User: A tryptophan sits in a helix of the target, a BrnT family toxin from Oceanipulchritudo coccoides, a few residues past a pair of glutamates. How does an antibody Fv meet that surface?

The target sequence: MPPQFSFDPAKSASNQAKHGIDFEEVQVLWSGRLTKTQLSYPLEPRSMVVGRINQKFWSAIITQRHEEIRIISVRRSRKNEIRTWRQHHESGRDPNH

The starting Fv: VH: QVQLVQSGAEVKKPGSSVKVSCKASGGSSSKNVFSWVRQAPGQGLEWMGWIFQKLGHANYAQKFQGRVIITADESSNTAYMELNSLKSEDTAVYYCAKRHDPKYTGRNRKLSALLGIWGQGTMVTVSS VL: DIVLTQTPLSLPVSLGDQASISCRSSQSLLSSSGINYLHWYLQKPGQSPKLLIYKASNRNSGVPDRFSGSGSGTDFTLKISRVEAEDLGVYFCSQSISIRYITFGAGTKLELK

Modelled complex:
Amino acid sequence: MPPQFSFDPAKSASNQAKHGIDFEEVQVLWSGRLTKTQLSYPLEPRSMVVGRINQKFWSAIITQRHEEIRIISVRRSRKNEIRTWRQHHESGRDPNH
Amino acid sequence: QVQLVQSGAEVKKPGSSVKVSCKASGGSSSKNVFSWVRQAPGQGLEWMGWIFQKLGHANYAQKFQGRVIITADESSNTAYMELNSLKSEDTAVYYCAKRHDPKYTGRNRKLSALLGIWGQGTMVTVSS
Amino acid sequence: DIVLTQTPLSLPVSLGDQASISCRSSQSLLSSSGINYLHWYLQKPGQSPKLLIYKASNRNSGVPDRFSGSGSGTDFTLKISRVEAEDLGVYFCSQSISIRYITFGAGTKLELK
């Protein structure tokens, strides 16, 4: 079953204004290699998904139930998040391609 | 109205490569999504891949992964499809198509590529 | 991968007949927002495919009302109430619910008896 996405349209628009990507566009992360990390959040399970879109790394905060993914926020990835992604998906021989 | 105009027919030898262009005229959106679809003589439609122009992100059908490269040039509003290591089975008409959702609203939350606008097609013949 | 199975593959008709084409999906095409990401294209002889019906039941601009689409989830139908000569060609269903790929049915050739 392909992933199903939902989100608040107003938050998607503000995310585009602030970070240059909206919540429809960020869905392309799920078409490639990604790293998913469970986060501690008091009211509901949240995860951070890290992936690359054309040389840029993005970190998305989501909630997920089965195949349903709610996108909460998206920003550019921090250096340690990129490093973790590379460790999972690359040999570590050449990080700068 | 947006039109897609493709480069002309090509005849290629096995083992070579082909690069087909697709120019969108009348459109200026950086959010274009272009797909490439081929059709061998007498056969059905076969999706090859797509590119999200703004993001420079391409996805490929598994069959073509490793042989196809899809790119887009924002300045010329042109998408390209390059198919490498050509075989006789690659003889086909190659279409570009552009996302166009006639009833798109803010309530459509899922990324999806409805192929609303099609180019005229480019015949690529692979023969020895 | 999501597989679309069209039946029949060939549909001989007389002008004025009603025609019905089926598309069955290996996975549901119904999104959590209630939208079916199933589309119908017509390719007339010698032409590029053109969008006919989108999101299961919506006619594209310029498509006559004798065309109707129906169904949800995994089973979809395209009907033509009175076939005209301009309707002849190959009908393809397609899914766009996946963000990784698009698939097409094998096509149904609508042709004169």
């Amino acid at each position: 079953m392909p992933p199903q996405f939902s989100f608040d349209p107003a938050k998607s628009a503000s995310n585009q204004a602030k970070h240059g990507i909206d919540f429809e566009e960020v869905q392309v992360l799920w078409s490639g290699r990604l790293t998913k990390t469970q986060l501690s959040y008091p009211l509901e399970p949240r995860s951070m998904v890290v992936g690359r879109i054309n040389q840029k790394f993005w970190s998305a905060i989501i909630t997920q139930r089965h195949e349903e993914i709610r996108i909460i926020s998206v920003r550019r990835s921090r250096k340690n998040e990129i490093r973790t992604w590379r460790q999972h998906h690359e040999s570590g021989r050449d990080p700068n391609h | 109205q947006v039109q897609l105009v493709q480069s002309g027919a090509e005849v290629k030898k096995p083992g070579s490569s082909v690069k087909v262009s697709c120019k969108a005229s009348g459109g200026s959106s950086s959010k274009n999504v272009f797909s490439w679809v081929r059709q061998a003589p007498g056969q059905g439609l076969e999706w090859m891949g797509w590119i999200f122009q703004k993001l420079g992100h391409a996805n490929y059908a598994q069959k073509f992964q490793g042989r196809v490269i899809i790119t887009a040039d924002e300045s010329s509003n042109t998408a390209y499809m390059e198919l490498n290591s050509l075989k006789s089975e690659d003889t086909a008409v190659y279409y570009c198509a552009k996302r166009h959702d006639p009833k798109y609203t803010g309530r459509n939350r899922k990324l999806s590529a409805l192929l609303g606008i099609w180019g005229q097609g480019t015949m690529v013949t692979v023969s020895s | 991968d999501i597989v679309l199975t069209q039946t029949p593959l060939s549909l001989p008709v007389s002008l004025g007949d009603q025609a019905s084409i089926s598309c069955r999906s290996s996975q549901s095409l119904l999104s959590s927002s209630g939208i079916n990401y199933l589309h119908w294209y017509l390719q007339k002889p010698g032409q590029s495919p053109k969008l006919l019906i989108y999101k299961a039941s919506n006619r594209n601009s310029g498509v006559p009302d004798r065309f109707s689409g129906s169904g949800s989830g995994t089973d979809f139908t395209l009907k033509i109430s009175r076939v005209e000569a301009e309707d002849l060609g190959v009908y393809f269903c397609s899914q766009s619910i996946s963000i990784r790929y698009i698939t097409f049915g094998a096509g149904t050739k609508l042709e004169l008896k």

Reply: VH faces the helix carrying Glu24, Glu25, Gln27, Val28 and Ser31, while VL reaches Trp30. Both also touch the target's N-terminal stretch. Structures and outcomes here all come from computer prediction, not laboratory measurement. Numbering is sequential along each chain; binder residues are marked VH or VL, and unmarked ones are the target's. Each candidate is compared with the working design, the best so far.

User: In CDR-H2, VH Gly56 grazes Asn54 and VH Asn59 hydrogen-bonds to Ser31. Is binding preserved with VH G56E and N59Y?

Reply: No, predicted binding is greatly reduced. VH Glu56 still only grazes Asn54, and VH Tyr59 keeps the hydrogen bond while packing on Ser31. However, VH Phe52 leaves Glu25 and VL Ile99 leaves Trp30. Added bulk or charge may unsettle the fit, but neither substitution can be singled out.

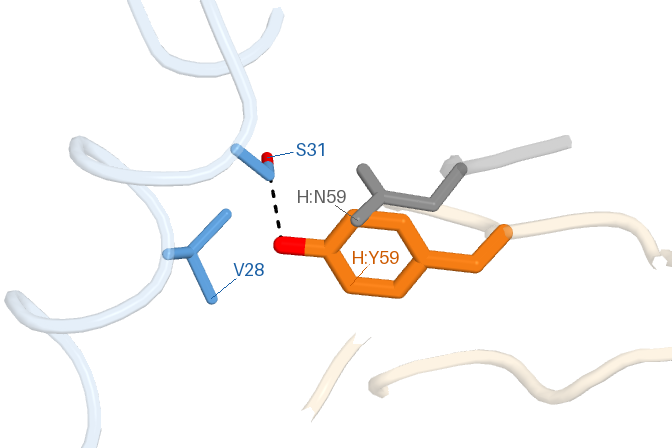
VH N59Y near Val28 and Ser31, with the old side chain gray, the new one orange and target residues blue. The close-ups each come from a single predicted structure, whose polar contacts are dashed; the discussion ignores those that don't recur across predictions.

User: VH Leu111 in CDR-H3 packs on Glu24 and Gln27, its backbone hydrogen-bonding to Gln27. VL Ile99 in CDR-L3 packs on Phe5 and Trp30. What do VH L111V and VL I99V do to the interaction?

Reply: They loosen it sharply in the prediction. VH Val111 keeps the packing but loses the hydrogen bond, and VL Val99 only brushes Gln27. VL Ser98 picks up Pro2, but the shorter side chains probably fill this surface less well.

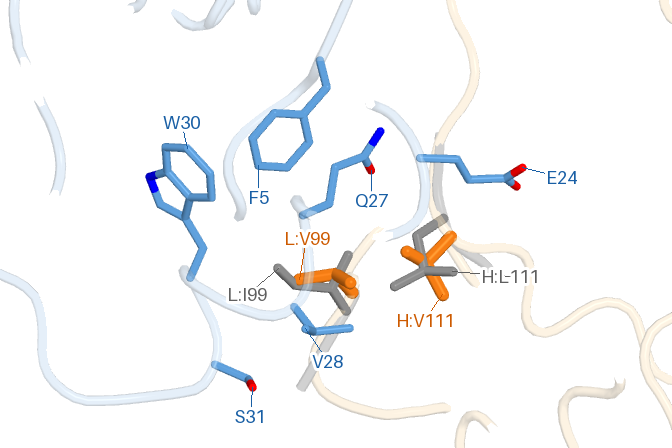
VH L111V and VL I99V beside Phe5, Glu24, Gln27, Val28, Trp30 and Ser31.

User: VH Lys31 in CDR-H1 forms salt bridges with Asp22 and Glu25. Say we introduce VH K31N, along with G56S at the glycine beside Asn54. Gain, loss, or no real change?

Reply: A large predicted loss. The complex cannot be placed reliably, so there are no new contacts to read. Removing a positive charge from an acidic patch is a plausible cause, though the serine may contribute.

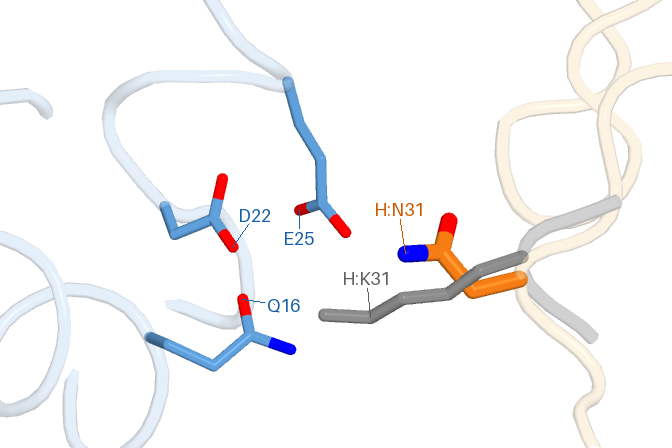
VH K31N with Gln16, Asp22 and Glu25.

User: VH Lys110 in CDR-H3 hydrogen-bonds to the backbone of Pro3. Is binding preserved in the VH K110Q variant?

Reply: Preserved and improved, by prediction. VH Gln110 bonds to the backbones of both Pro3 and Phe5. An amide can donate and accept hydrogen bonds, which may suit an exposed main chain better than a charged amine. This becomes the working design.

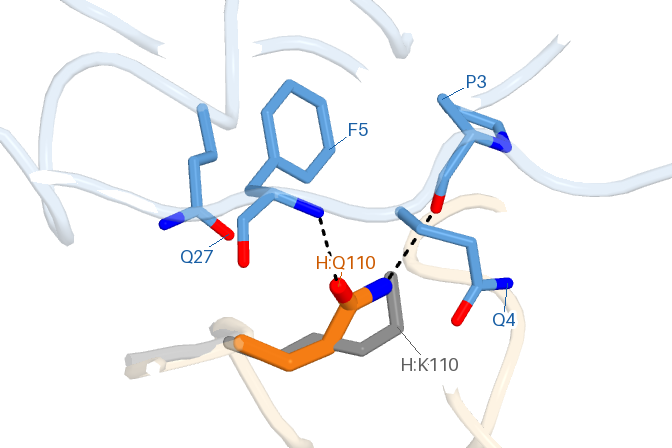
VH K110Q among Pro3, Gln4, Phe5 and Gln27.

User: Neither VH Thr105 in CDR-H3 nor VL Ser33 in CDR-L1 touches the target consistently. Say what VH T105D with VL S33F does.

Reply: The pair tightens the modelled interaction, and both carry forward. VH Asp105 still makes no lasting contact, while VL Phe33 packs on Gln4, Phe5 and Glu68. VH Arg107 gains a salt bridge to Glu68, VH Arg109 pairs backbones with Phe5, and VL Ser31 packs on Gln4 as VL Ser32 loses its bond there. The ring plausibly covers unused strand surface, but its share of the gain is not isolated.

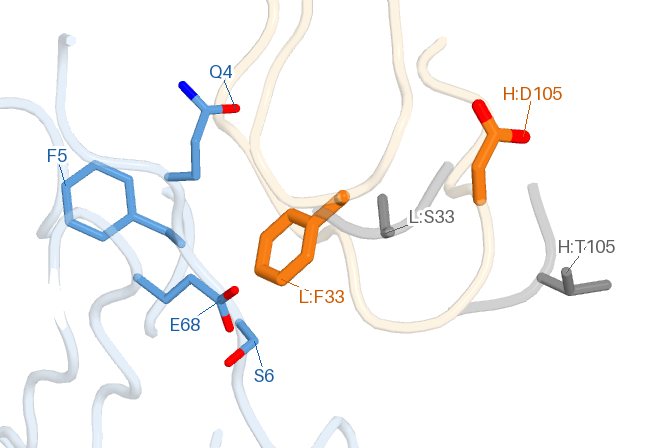
VL S33F and VH T105D, shown with Gln4, Phe5, Ser6 and Glu68.

User: VL Ile97 in CDR-L3 lightly touches Met1, Pro2 and Gln4. Suppose we engineer VL I97F: gain, loss, or no real change?

Reply: Loss, and a large one in the model. VL Phe97 packs on Pro2 and Gln4, and VH Lys54 bonds to the Gly20 backbone. But VH Gln110 trades Phe5 for Pro3, VL Ser31 leaves Gln4, and the Glu68 salt bridge disappears. The ring may push the N-terminal stretch out of position.

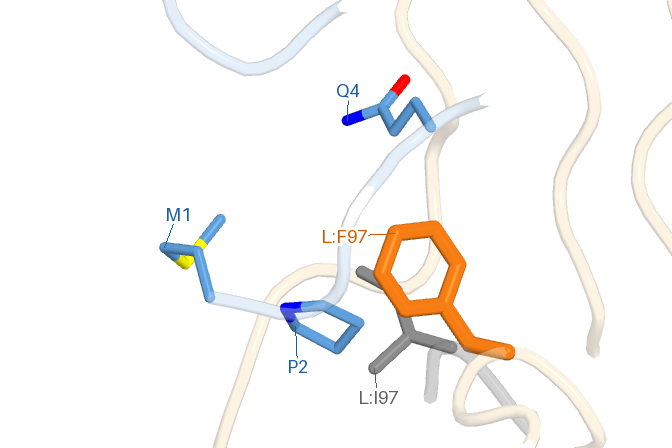
VL I97F next to Met1, Pro2 and Gln4.

User: In CDR-L1, VL Ser31 rests on Gln4 and VL Ser32 on Glu67. Does binding survive VL S31G plus S32E?

Reply: No, it is predicted to fall steeply. VL Gly31 hardly reaches Gln4, though the VL Glu32 backbone bonds to it, and the VH Leu55 backbone bonds to Asn54. VH Arg109 and VH Gln110 lose their bonds to Phe5, and the Glu68 salt bridge goes. A carboxylate near Glu67 and Glu68, or a more flexible loop, could be responsible.

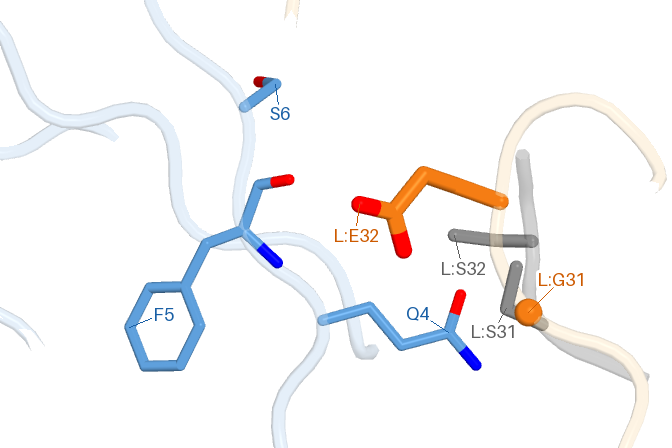
VL S31G and S32E near Gln4, Phe5 and Ser6, with the old binder laid onto the new pose.

User: VH Ala113 in CDR-H3 has no regular contact with the target. What does VH A113L do to the interaction?

Reply: It tightens it, as computed, and joins the working design. The leucine also stays off the target, and the only new contact is VH Asn59 packing on Ser31. That hardly explains the gain; better support for the loop is a guess.

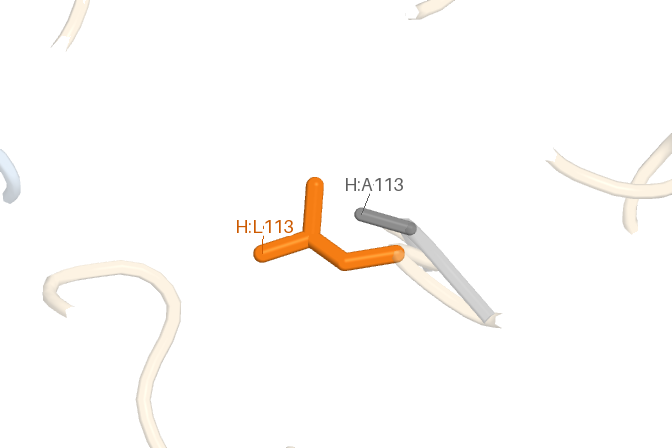
VH A113L, with no target residue close enough to draw.

User: VH Phe52 in CDR-H2 lies against Glu25. With VH F52I, is it gain, loss, or no real change?

Reply: A predicted loss. VH Ile52 packs on Val28 instead, and VH Leu55 loses its own contact there. A flat ring probably covers the glutamate's carbon chain better, without competing with its neighbour.

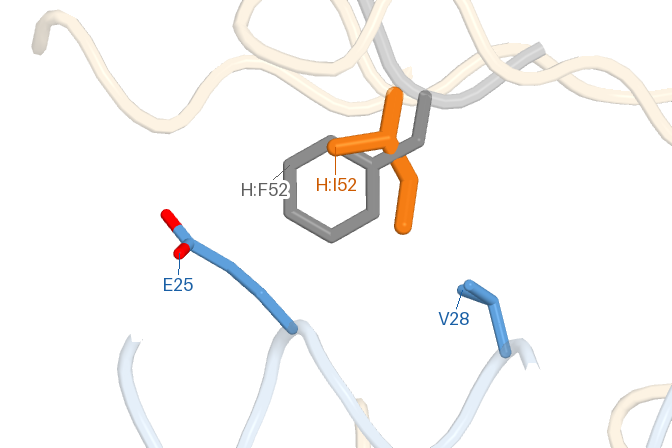
VH F52I with Glu25 and Val28.

User: VH Pro102 in CDR-H3 skims Glu24, and VH Leu111 still holds Glu24 and Gln27. Is binding preserved with VH P102K and L111Y?

Reply: No, expected binding is much reduced. VH Lys102 finds no steady partner, while VH Tyr111 keeps the leucine's contacts. VH Gln110 adds contacts with Gln4 and Phe5, and VL Ile97 with Pro2. Yet VH Lys31 loses a salt bridge it has by now formed with Glu24, and VH Asn59 stops packing on Ser31. Either the lost proline or the larger ring might reshape the loop.

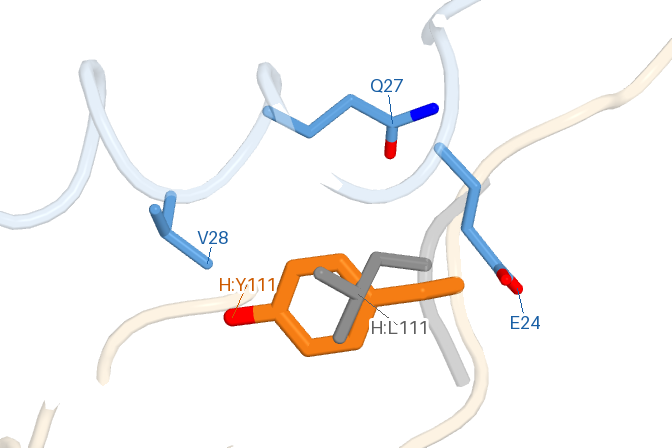
VH L111Y beside Glu24, Gln27 and Val28.

User: VH Arg109 packs on Ser6 and Phe7, and its backbone bonds to Phe5 and Gln27. Say what VH R109V does.

Reply: Nothing notable; the predicted interaction holds, and the arginine stays. VH Val109 keeps the Gln27 bond and packs on Glu24. The Glu68 salt bridge is lost, but VH Asn108, VH Gln110 and VH Leu111 pack on Ser6, Phe5 and Val28 respectively. Neighbours seem to compensate, so neither this arginine nor that bridge looks essential.

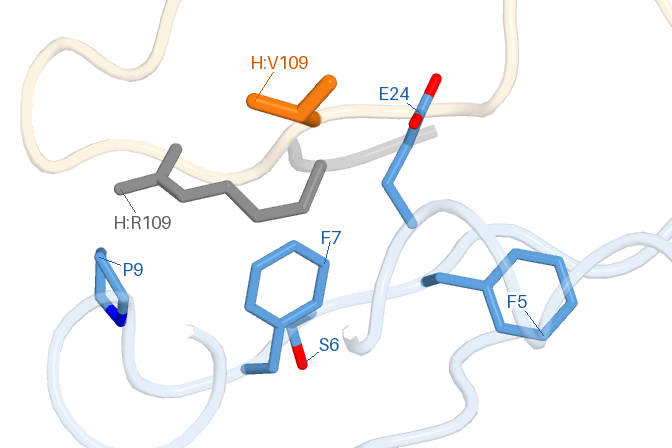
VH R109V with Phe5, Ser6, Phe7, Pro9 and Glu24.

User: VL Ile99 now sits against Trp30 and Ser31. Say we put in VL I99T. Gain, loss, or no real change?

Reply: Loss, according to the prediction. VL Thr99 has no persistent contact, although VL Ile97 settles on Pro2. Valine also lost Trp30, suggesting that reaching it takes isoleucine's longer hydrophobic side chain.

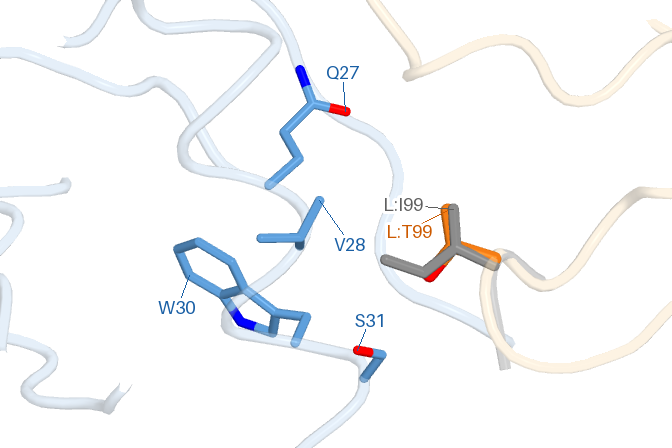
VL I99T near Gln27, Val28, Trp30 and Ser31.

User: VH Gly56 still only grazes Asn54. Is binding preserved in the VH G56Q variant?

Reply: Yes, essentially preserved in the model, and the working design is unchanged. VH Gln56 packs on Asn54 to no evident benefit. Glycine is apparently not required, so the earlier paired losses cannot simply be blamed on adding a side chain here.

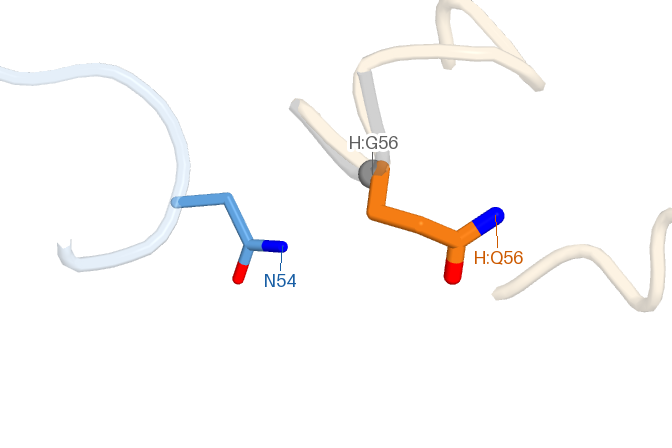
VH G56Q beside Asn54.

User: VH Asn59 packs against Ser31. How does VH N59D affect the interaction?

Reply: It is predicted to loosen it. VH Asp59 hydrogen-bonds to Ser31, but VH His57 leaves Ile53 and VL Ile99 leaves Trp30. The tyrosine candidate lost that tryptophan contact too, so neutral, compact asparagine may best preserve the surrounding fit.

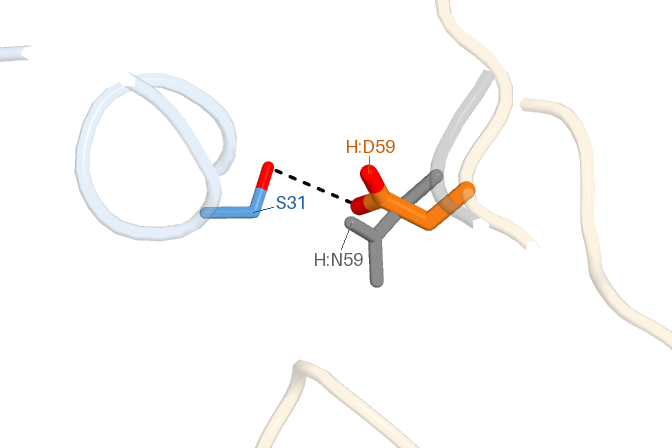
VH N59D beside Ser31.

User: VL Phe33 covers Gln4, Phe5, Ser6 and Glu68. Would VL F33Y be a gain, a loss, or no real change?

Reply: No real change is computed, so phenylalanine remains. VL Tyr33 packs on and hydrogen-bonds to Ser6. VH His57 bonds to the Val28 backbone and VL Ile97 packs on Pro2, while the Glu68 salt bridge drops out. These exchanges appear to balance.

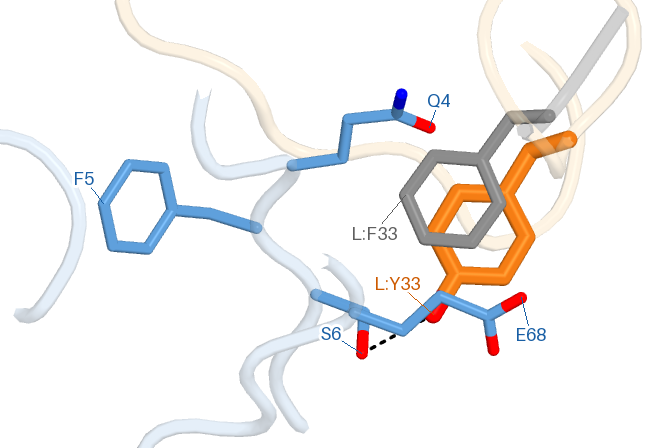
VL F33Y with Gln4, Phe5, Ser6 and Glu68.

User: VL Leu30 in CDR-L1 just brushes Met1. Is binding preserved with VL L30Y?

Reply: Yes, predicted binding is about the same, and the leucine is retained. Tyrosine reaches Met1 no better, probably because this position lies at the rim.

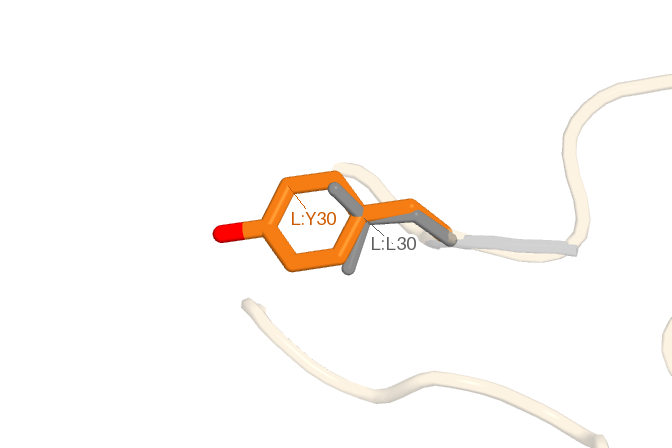
VL L30Y, with no target residue near enough to show.

User: Which design comes out best?

Reply: The one carrying VH T105D, K110Q and A113L with VL S33F. Its predicted binding is far better than the starting Fv's, and its interface is modelled with confidence.

Its sequences: VH: QVQLVQSGAEVKKPGSSVKVSCKASGGSSSKNVFSWVRQAPGQGLEWMGWIFQKLGHANYAQKFQGRVIITADESSNTAYMELNSLKSEDTAVYYCAKRHDPKYDGRNRQLSLLLGIWGQGTMVTVSS VL: DIVLTQTPLSLPVSLGDQASISCRSSQSLLSSFGINYLHWYLQKPGQSPKLLIYKASNRNSGVPDRFSGSGSGTDFTLKISRVEAEDLGVYFCSQSISIRYITFGAGTKLELK

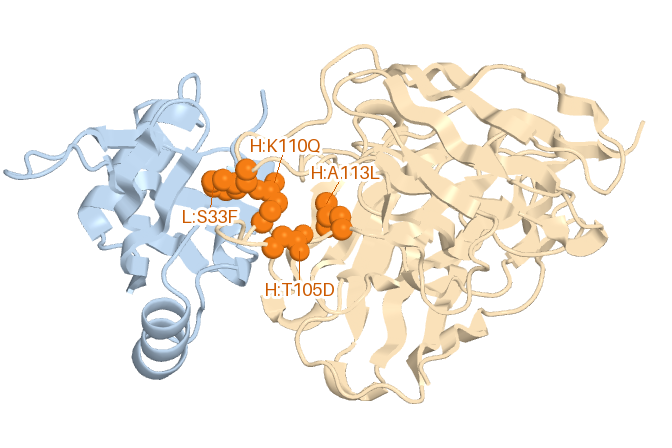
The final complex, with the target pale blue, the binder pale orange and side chains that differ from the start as orange spheres.

User: What does this target want from a binder?

Reply: The predictions favor positive charge facing Asp22, Glu24 and Glu25, supplied by VH Lys31, VH Lys54 and VH Arg99, though none is tested alone. Along the helix they favor an aromatic ring at VH 52, neutral asparagine at VH 59 and isoleucine at VL 99 against Trp30. Leucines at VH 55 and 111 pack there too, the latter replaced only in paired substitutions.

On the N-terminal strand, they favor glutamine at VH 110 to bond with the backbone, and accept phenylalanine or tyrosine at VL 33. Leucine at VH 113 helps without touching the target. VH 56, VH 109 and VL 30 each tolerate a replacement.

The predictions argue against a bulky ring at VL 97, a shorter side chain at VL 99 and an acid at VH 59. Less certainly, they discourage removing the charge at VH 31 or adding an acid at VL 32. Above all, they disfavor a new local contact that comes at the cost of the surrounding fit.